Designing a minibinder for a tRNA-binding domain

A methionine flanked by a lysine and an arginine is the landmark of this site, which lies on a eukaryotic tRNA-binding domain-containing protein. The binder is a helical chain of 65 residues. Nothing here is measured: the structures are predictions, and every effect comes from comparing their computed interface scores.

Target: MNTAALPDLSKLDIRIGTIVSVKRHPDAETLYVEEIDLGEATARVVVSGLVKYMSESALENRKVVVLCNLKPAKMRGIESQAMVLATTSSDGATVELLEPPAGSQNGDVCFFDGHKGTPEKQLNPKRKVWESIQPNFLTDTEFQAVYTTPDESKKVCVLKSDRGVCKVQSVAGGLIK

Starting binder: MSYKEEMEERIEELLEEVYSRNLSFEEALKLFEKKFNVSLSEYFDTEDDDLYFAYYQLRRYFSQQ

A model of the two together, with the target as the first chain:
Amino acid sequence: MNTAALPDLSKLDIRIGTIVSVKRHPDAETLYVEEIDLGEATARVVVSGLVKYMSESALENRKVVVLCNLKPAKMRGIESQAMVLATTSSDGATVELLEPPAGSQNGDVCFFDGHKGTPEKQLNPKRKVWESIQPNFLTDTEFQAVYTTPDESKKVCVLKSDRGVCKVQSVAGGLIK
Amino acid sequence: MSYKEEMEERIEELLEEVYSRNLSFEEALKLFEKKFNVSLSEYFDTEDDDLYFAYYQLRRYFSQQ
């Protein structure tokens, strides 16, 4: 049996929020700047590359699934404090946001089935936690957001909250980021 | 200017070039290797935290695209 360690999925802090403001980035034609209510005292500023794929009206007041504990990074001068999760089709032509289950509330916690735990407050990028998980985080044939283990077992761990599964609308086999 | 500030300015300049030339991620990595005098692999690893943060900025730029 090999000694390769599987990543600890419980380290990711994935929560449900609502986009309460969206505008074009002043210095980048391909980026939106969003403010996302995650049930925290103040909304987070998030920068996303969604302009080519969807309109501001499609994003305004939308419930989204958000990766919350990446180290913040500047995107063309604006600090992005989280990342809205979306799938991209294999041909790159279609991008769809992960959709939380019906009845979701801002601040609801998502976890991979079988891997509920306490996430780190902020991931250390040198530990490459997200980088080790992300290549195997895809949509399945039922459009669910799933992590599939890269080892021989190929165990499937569905992303969910206590209210149900996170899904996309129509993209199967799309990489999630 | 501190080393940290120098690395931050260098990555900002790199990302301006990436944007203005509409470079792909692979092209941007080659530009990063040239500008930072490093050899990158699938899993870039360094004990230089300021250099690693510059690399992290590049990856986040393309994650948000």

At the start, the binder's fourth helix lies along the target stretch from Leu70 to Arg76, which includes the landmark Met75, and reaches the target's Pro125 and Lys126. Its first helix also meets Arg76. Each step mutates the current lead, the best design so far, and is compared with it.

What happens with Y19F+Q57F? The predicted effect is strongly negative, and the starting design stays. The binder's Tyr19 and Gln57 hydrogen-bond to the target backbone at Glu29 and Lys74, which a phenylalanine side chain cannot do. That may be the cost, but the mutant has no reliable placement on the target to inspect.

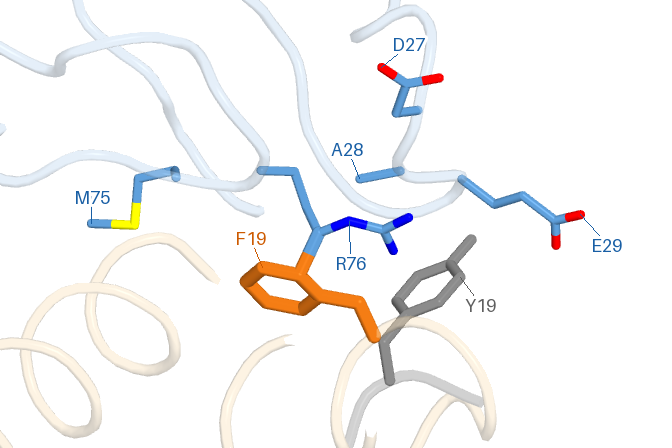
Y19F near the target's Ala28, Glu29 and Arg76, with the old side chain gray, the new one orange and target residues blue. Here and below, any dashes link polar atoms that lie close in one sampled model; the description keeps to bonds found in a majority of the models.

How does E12D+Q64L fare? It is computed to be favorable and becomes the current lead. The binder's Asp12, in the first helix, forms a salt bridge with the target's Lys74, where Glu12 has no lasting contact. In the binder's tail, Gln64 touches the target's Met75 and Met83, whereas Leu64 nestles against Leu31, Ser48 and Met75. Leucine plausibly suits this largely nonpolar patch, though either mutation could supply the gain.

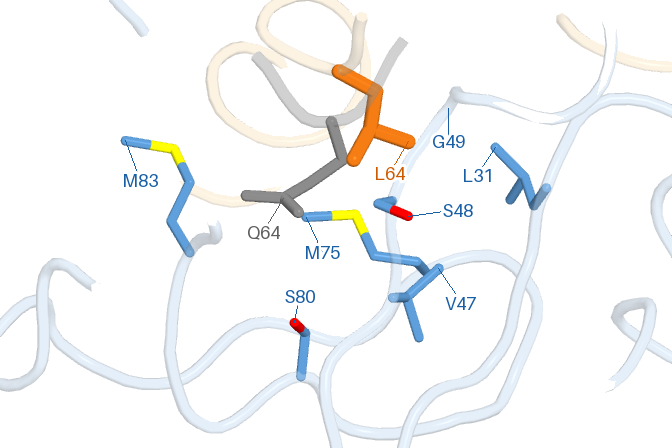
Q64L beside the target's Leu31, Ser48, Met75 and Met83.

Does F44E+Q57N shift the balance? It comes out level in the prediction and is not kept. The binder's Phe44, in the third helix, only grazes the target's Lys128, while Glu44 pairs with its charge. Asn57 preserves glutamine's contacts with the target's Ala73 and Lys74. Elsewhere, the binder's Glu16 loses its salt bridge to the target's Arg76, perhaps offsetting the new one.

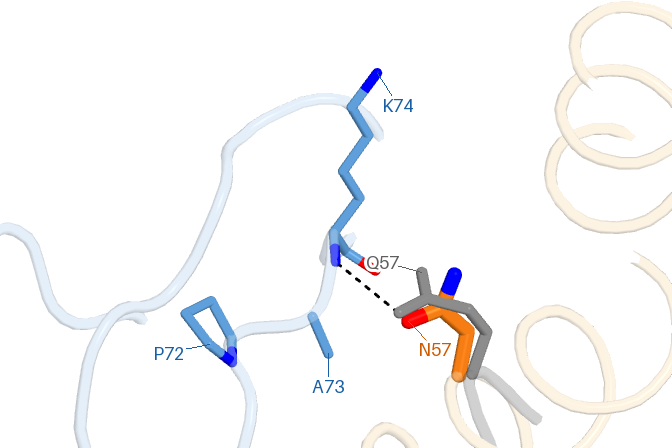
Q57N next to the target's Pro72, Ala73 and Lys74.

And F53Q+Y56W+Q65N? This set is far inferior by the score and is dropped. In the current lead, the binder's Phe53 and Tyr56 lean on the target's Lys71, and the terminal Gln65 hydrogen-bonds to the target's Thr88 and Lys177. Removing one ring, enlarging another and shortening the last side chain leaves no dependable model of the complex, so the cause is unresolved.

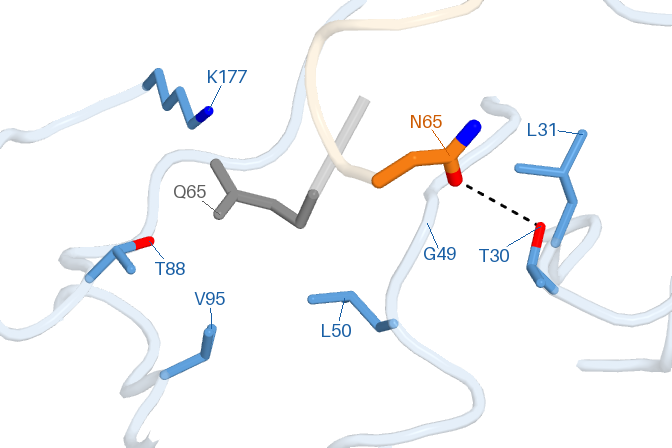
Q65N near the target's Leu50, Thr88 and Lys177.

What comes of Y19W+F53D? The pair is predicted to be tolerated, with no real gain, so the current lead stands. The binder's Trp19 adds contact with the target's Leu31 but gives up tyrosine's hydrogen bond to Glu29. Asp53 replaces ring contact with a salt bridge to the target's Lys71. Apparently a lysine can be met through either its hydrocarbon stem or its charged tip.

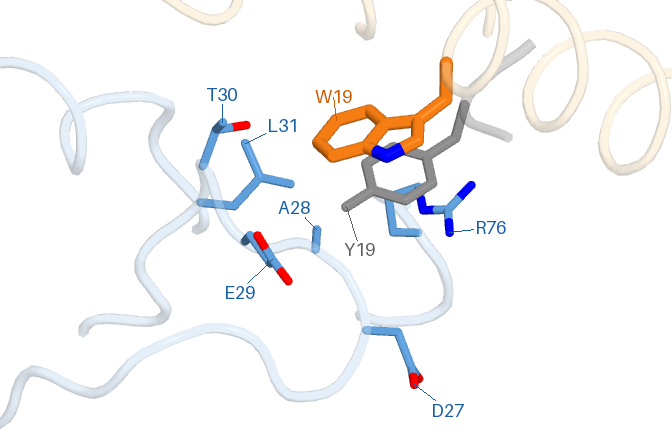
Y19W beside the target's Ala28, Glu29, Leu31 and Arg76.

Where does E16K+F53Y+Q57N land? It comes out ahead in the prediction and is carried forward. The binder's Tyr53 keeps phenylalanine's contact with the target's Lys71, adds Ala73 and hydrogen-bonds to the Lys74 backbone. Asn57 retains glutamine's bond to that backbone and now also rests against Lys74. Lys16 lies along the target's Arg76, without glutamate's salt bridge.

Meanwhile, the binder's Glu8 takes over from Asp12 as the charge partner of Lys74, and Tyr19 moves its hydrogen bond from the backbone of the target's Glu29 to the side chain. The closer hold around Lys74 may explain the gain, but no mutation is isolated.

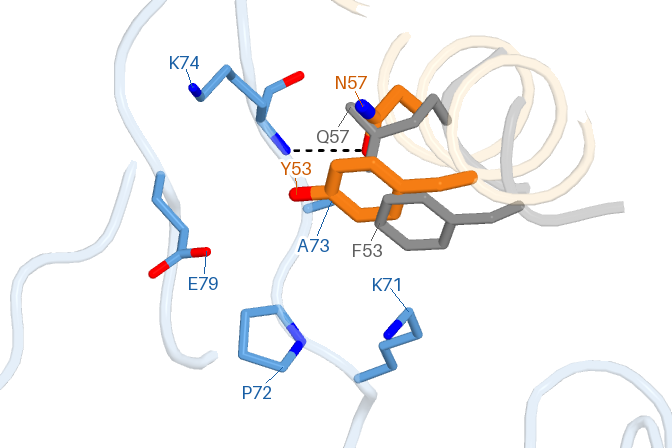
F53Y+Q57N along the target's Lys71, Ala73 and Lys74.

What does E8V+L15Q+Y53F do? It is computed to be highly unfavorable and is discarded. The binder's Val8 cannot keep glutamate's salt bridge to the target's Lys74, and Gln15 loses leucine's contact with Arg76. Phe53, lacking the hydroxyl, touches only the target's Lys71. The combined loosening around Lys74 and Arg76 is a likely cause.

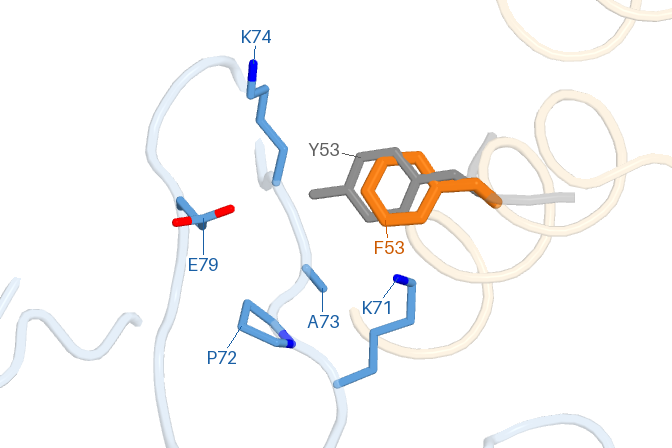
Y53F near the target's Lys71, Ala73 and Lys74.

How about Y52D+Q65K? The pair falls far behind in the prediction and is set aside. The binder's Tyr52 covers the target's Pro125 and Lys126, whereas Asp52 forms a salt bridge with Lys126 but abandons the proline. At the binder's end, Lys65 adds a hydrogen bond to the target's own Tyr53, which glutamine merely touches. The new polar links seem unable to repay the lost ring contact.

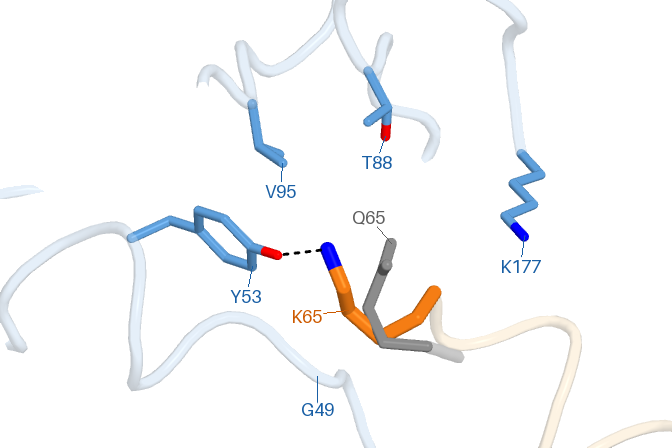
Q65K near the target's Tyr53, Thr88 and Lys177.

What follows from L15E+L64Y? The predicted effect is sharply negative, leaving the current lead in place. The binder's Glu15 only brushes the target's Lys74 and Arg76, where leucine sits against Arg76. Tyr64 leaves leucine's patch by the target's Leu31 and Met75 for Leu50, Ala86 and Lys177, perhaps because it fits that patch poorly. The binder's Glu8 also loses its salt bridge.

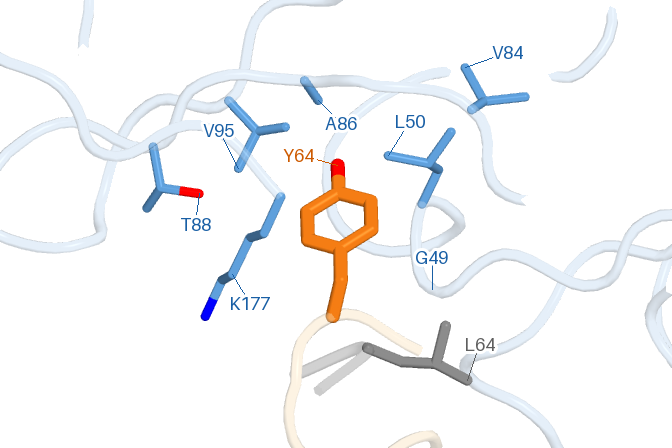
L64Y beside the target's Leu50, Ala86 and Lys177.

Does Y53S+F62K make a difference? It is inferior by the score and is not adopted. The binder's Ser53 hardly reaches the target's Lys71 and loses tyrosine's contacts with Ala73 and Lys74, so a hydroxyl on so short a side chain seems no substitute. Phe62 only skims the target's Lys177, and Lys62 finds no steady partner.

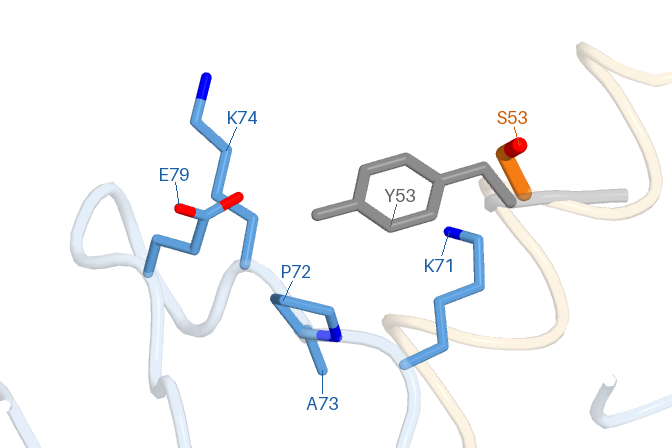
Y53S near the target's Lys71, Ala73 and Lys74.

What is the result of Y56E+Y61Q? It is predicted to be severely damaging and goes no further. The binder's Tyr56 spans the target's Lys71, Ala73 and Pro125 and hydrogen-bonds to the Lys71 backbone, while Tyr61 rests on Arg76. Flexible polar side chains probably cannot replace these broad surfaces, although the mutant's position is too uncertain to confirm it.

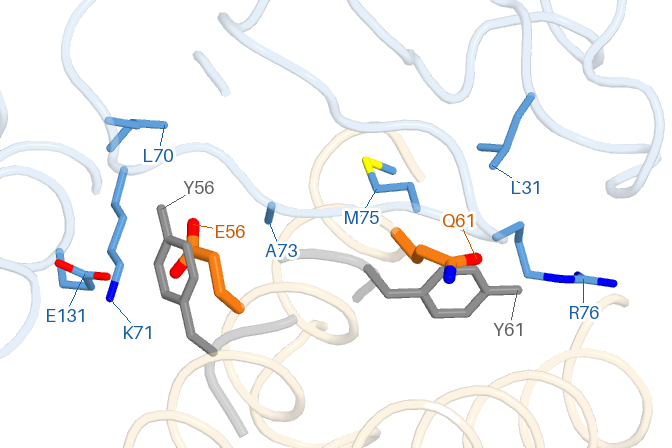
Y56E+Y61Q near the target's Leu70, Lys71, Ala73 and Arg76.

How does Y56V+S63E+L64V compare? It is computed to be very unfavorable and is rejected, again without a trustworthy complex. Valine lacks the reach of the binder's Tyr56 toward the target's Lys71 and Pro125, and is shorter than Leu64 beside Met75. Glu63 replaces a serine whose backbone bonds to the target's Lys177. Any of these could contribute.

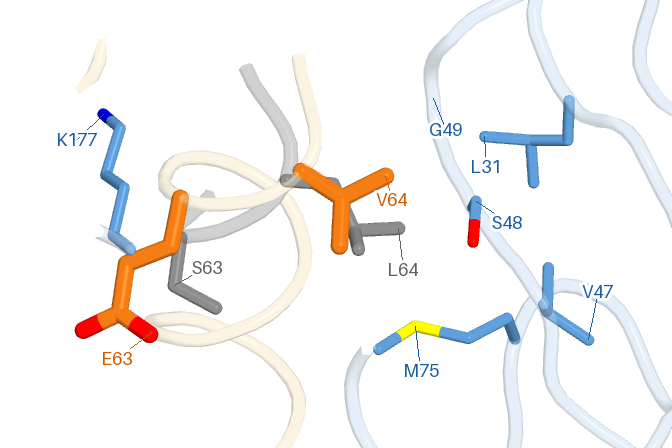
L64V+S63E near the target's Leu31, Ser48, Met75 and Lys177.

What about F44Y+T46M? The design comes out far behind in the prediction and is not retained. Neither ring at binder position 44 engages the target steadily, and Met46, in a loop, keeps threonine's backbone hydrogen bond to the target's Lys126. Farther away, the binder's Tyr61 loses the target's Arg76 and Leu64 loses Ser48. The contacts at the mutated positions do not explain so large a drop.

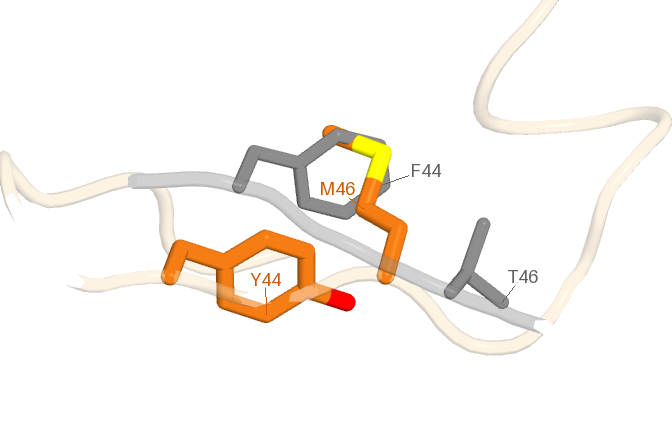
T46M+F44Y, with no target residue close enough to be drawn.

Where does F44E+D49E leave things? It is superior by the score and becomes the current lead. The binder's Glu44 forms a salt bridge with the target's Lys128, which phenylalanine does not hold. Neither aspartate nor glutamate at binder position 49 makes a lasting contact, and the binder's Asp45 loses its salt bridge to the target's Lys126. The new charge pair is a plausible benefit, but F44E brings no net gain alongside Q57N in the earlier step, so context seems to matter.

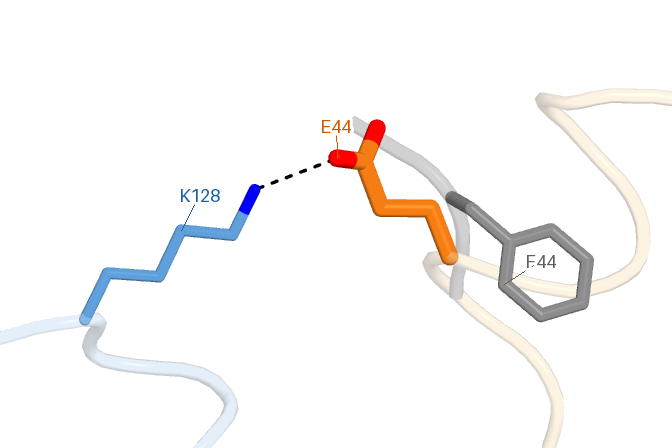
F44E beside the target's Lys128.

What does R60Y+L64F bring? The predicted effect is negative, and the current lead stays. The binder's Arg60 lies against the target's Leu70, Ala73 and Met75 and hydrogen-bonds to the Lys71 backbone. Tyr60 gives up Leu70 and Lys71, bonding instead to the target's Ser80 and the Ala82 backbone. Phe64 spreads to the target's Gly49 and Met83 but loses the backbone bond to Lys177. Touching more of the target need not compensate for displaced hydrogen bonds.

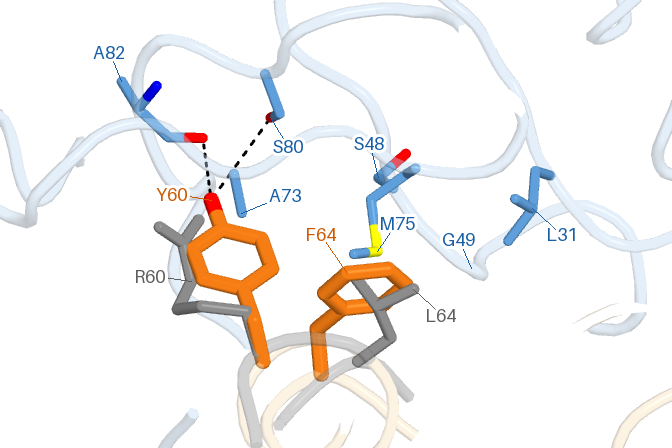
R60Y+L64F among the target's Leu31, Ala73, Met75, Ser80 and Ala82.

How does Y19H+Y56L+Y61W turn out? It is computed to be unfavorable and is left behind. The binder's His19 keeps tyrosine's hydrogen bond to the target's Glu29 but loses Thr30. Trp61 reaches the target's Leu31 and Arg76, where tyrosine only grazes Met75. Leu56 still touches the target's Lys71 and Pro125 but loses Ala73 and the backbone hydrogen bond, which may outweigh what tryptophan adds.

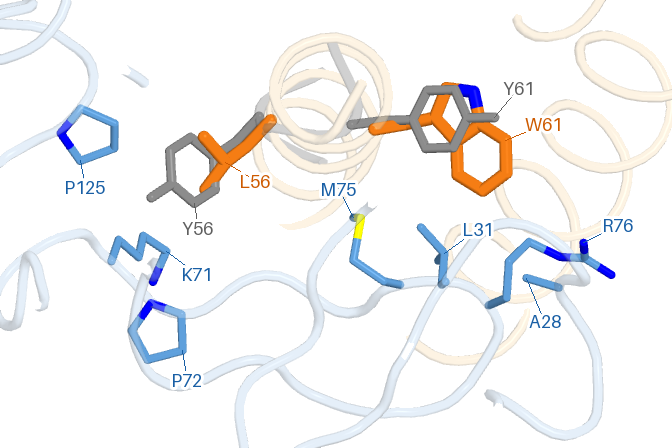
Y56L+Y61W near the target's Leu31, Lys71, Arg76 and Pro125.

And what of Y52N+N57E? The pair is predicted to be heavily damaging and is not kept. Asn52 removes the binder's ring from the target's Pro125 and Lys126. Glu57 replaces an amide that hydrogen-bonds to the target's Lys74 backbone, and a carboxylate cannot donate such a bond. Both explanations are tentative, since no credible binding arrangement emerges.

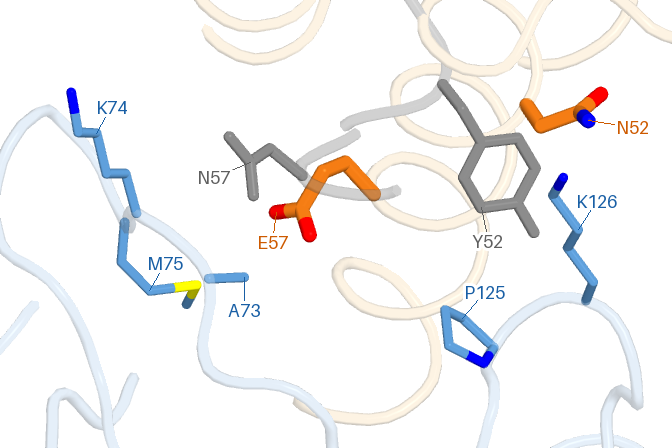
N57E+Y52N near the target's Ala73, Lys74, Pro125 and Lys126.

The best design overall carries E12D+E16K+F44E+D49E+F53Y+Q57N+Q64L. It is far superior to the start by the score, and its interface is predicted with confidence.

Final binder: MSYKEEMEERIDELLKEVYSRNLSFEEALKLFEKKFNVSLSEYEDTEDEDLYYAYYNLRRYFSLQ

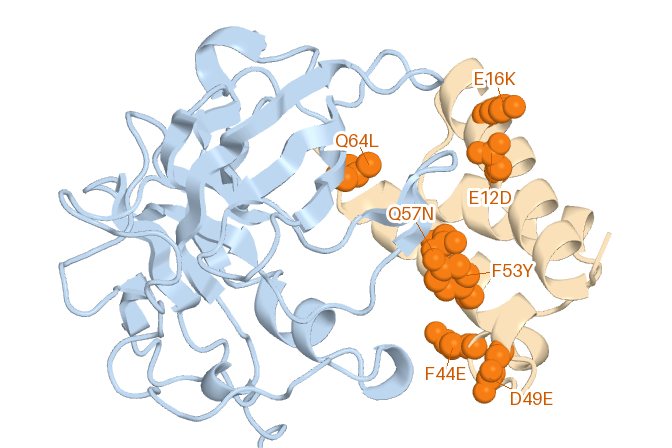
The whole final complex, with the target pale blue, the binder pale orange and side chains that differ from the start as orange spheres.

What does this target want? The predictions favor a fourth helix that combines broad side chains with hydrogen bonds to the target's backbone. That means binder Tyr52 at the target's Pro125, Tyr56 and Arg60 at Lys71, and Tyr53 and a neutral amide such as Asn57 at Lys74. In the binder's tail, they favor Leu64 against the target's Leu31 and Met75, and Gln65 by Thr88 and Lys177. Around the edge, the preferred design pairs binder Glu8 and Glu44 with the target's Lys74 and Lys128, and Tyr19 with Glu29.

The predictions argue against replacing binder Tyr52 or Tyr56, putting an aromatic ring or valine at position 64, or making Leu15 polar, although each of these is tested only in combination. They also caution against adding acids simply because the site is rich in lysine, since a new salt bridge can cost nonpolar contact or a backbone hydrogen bond.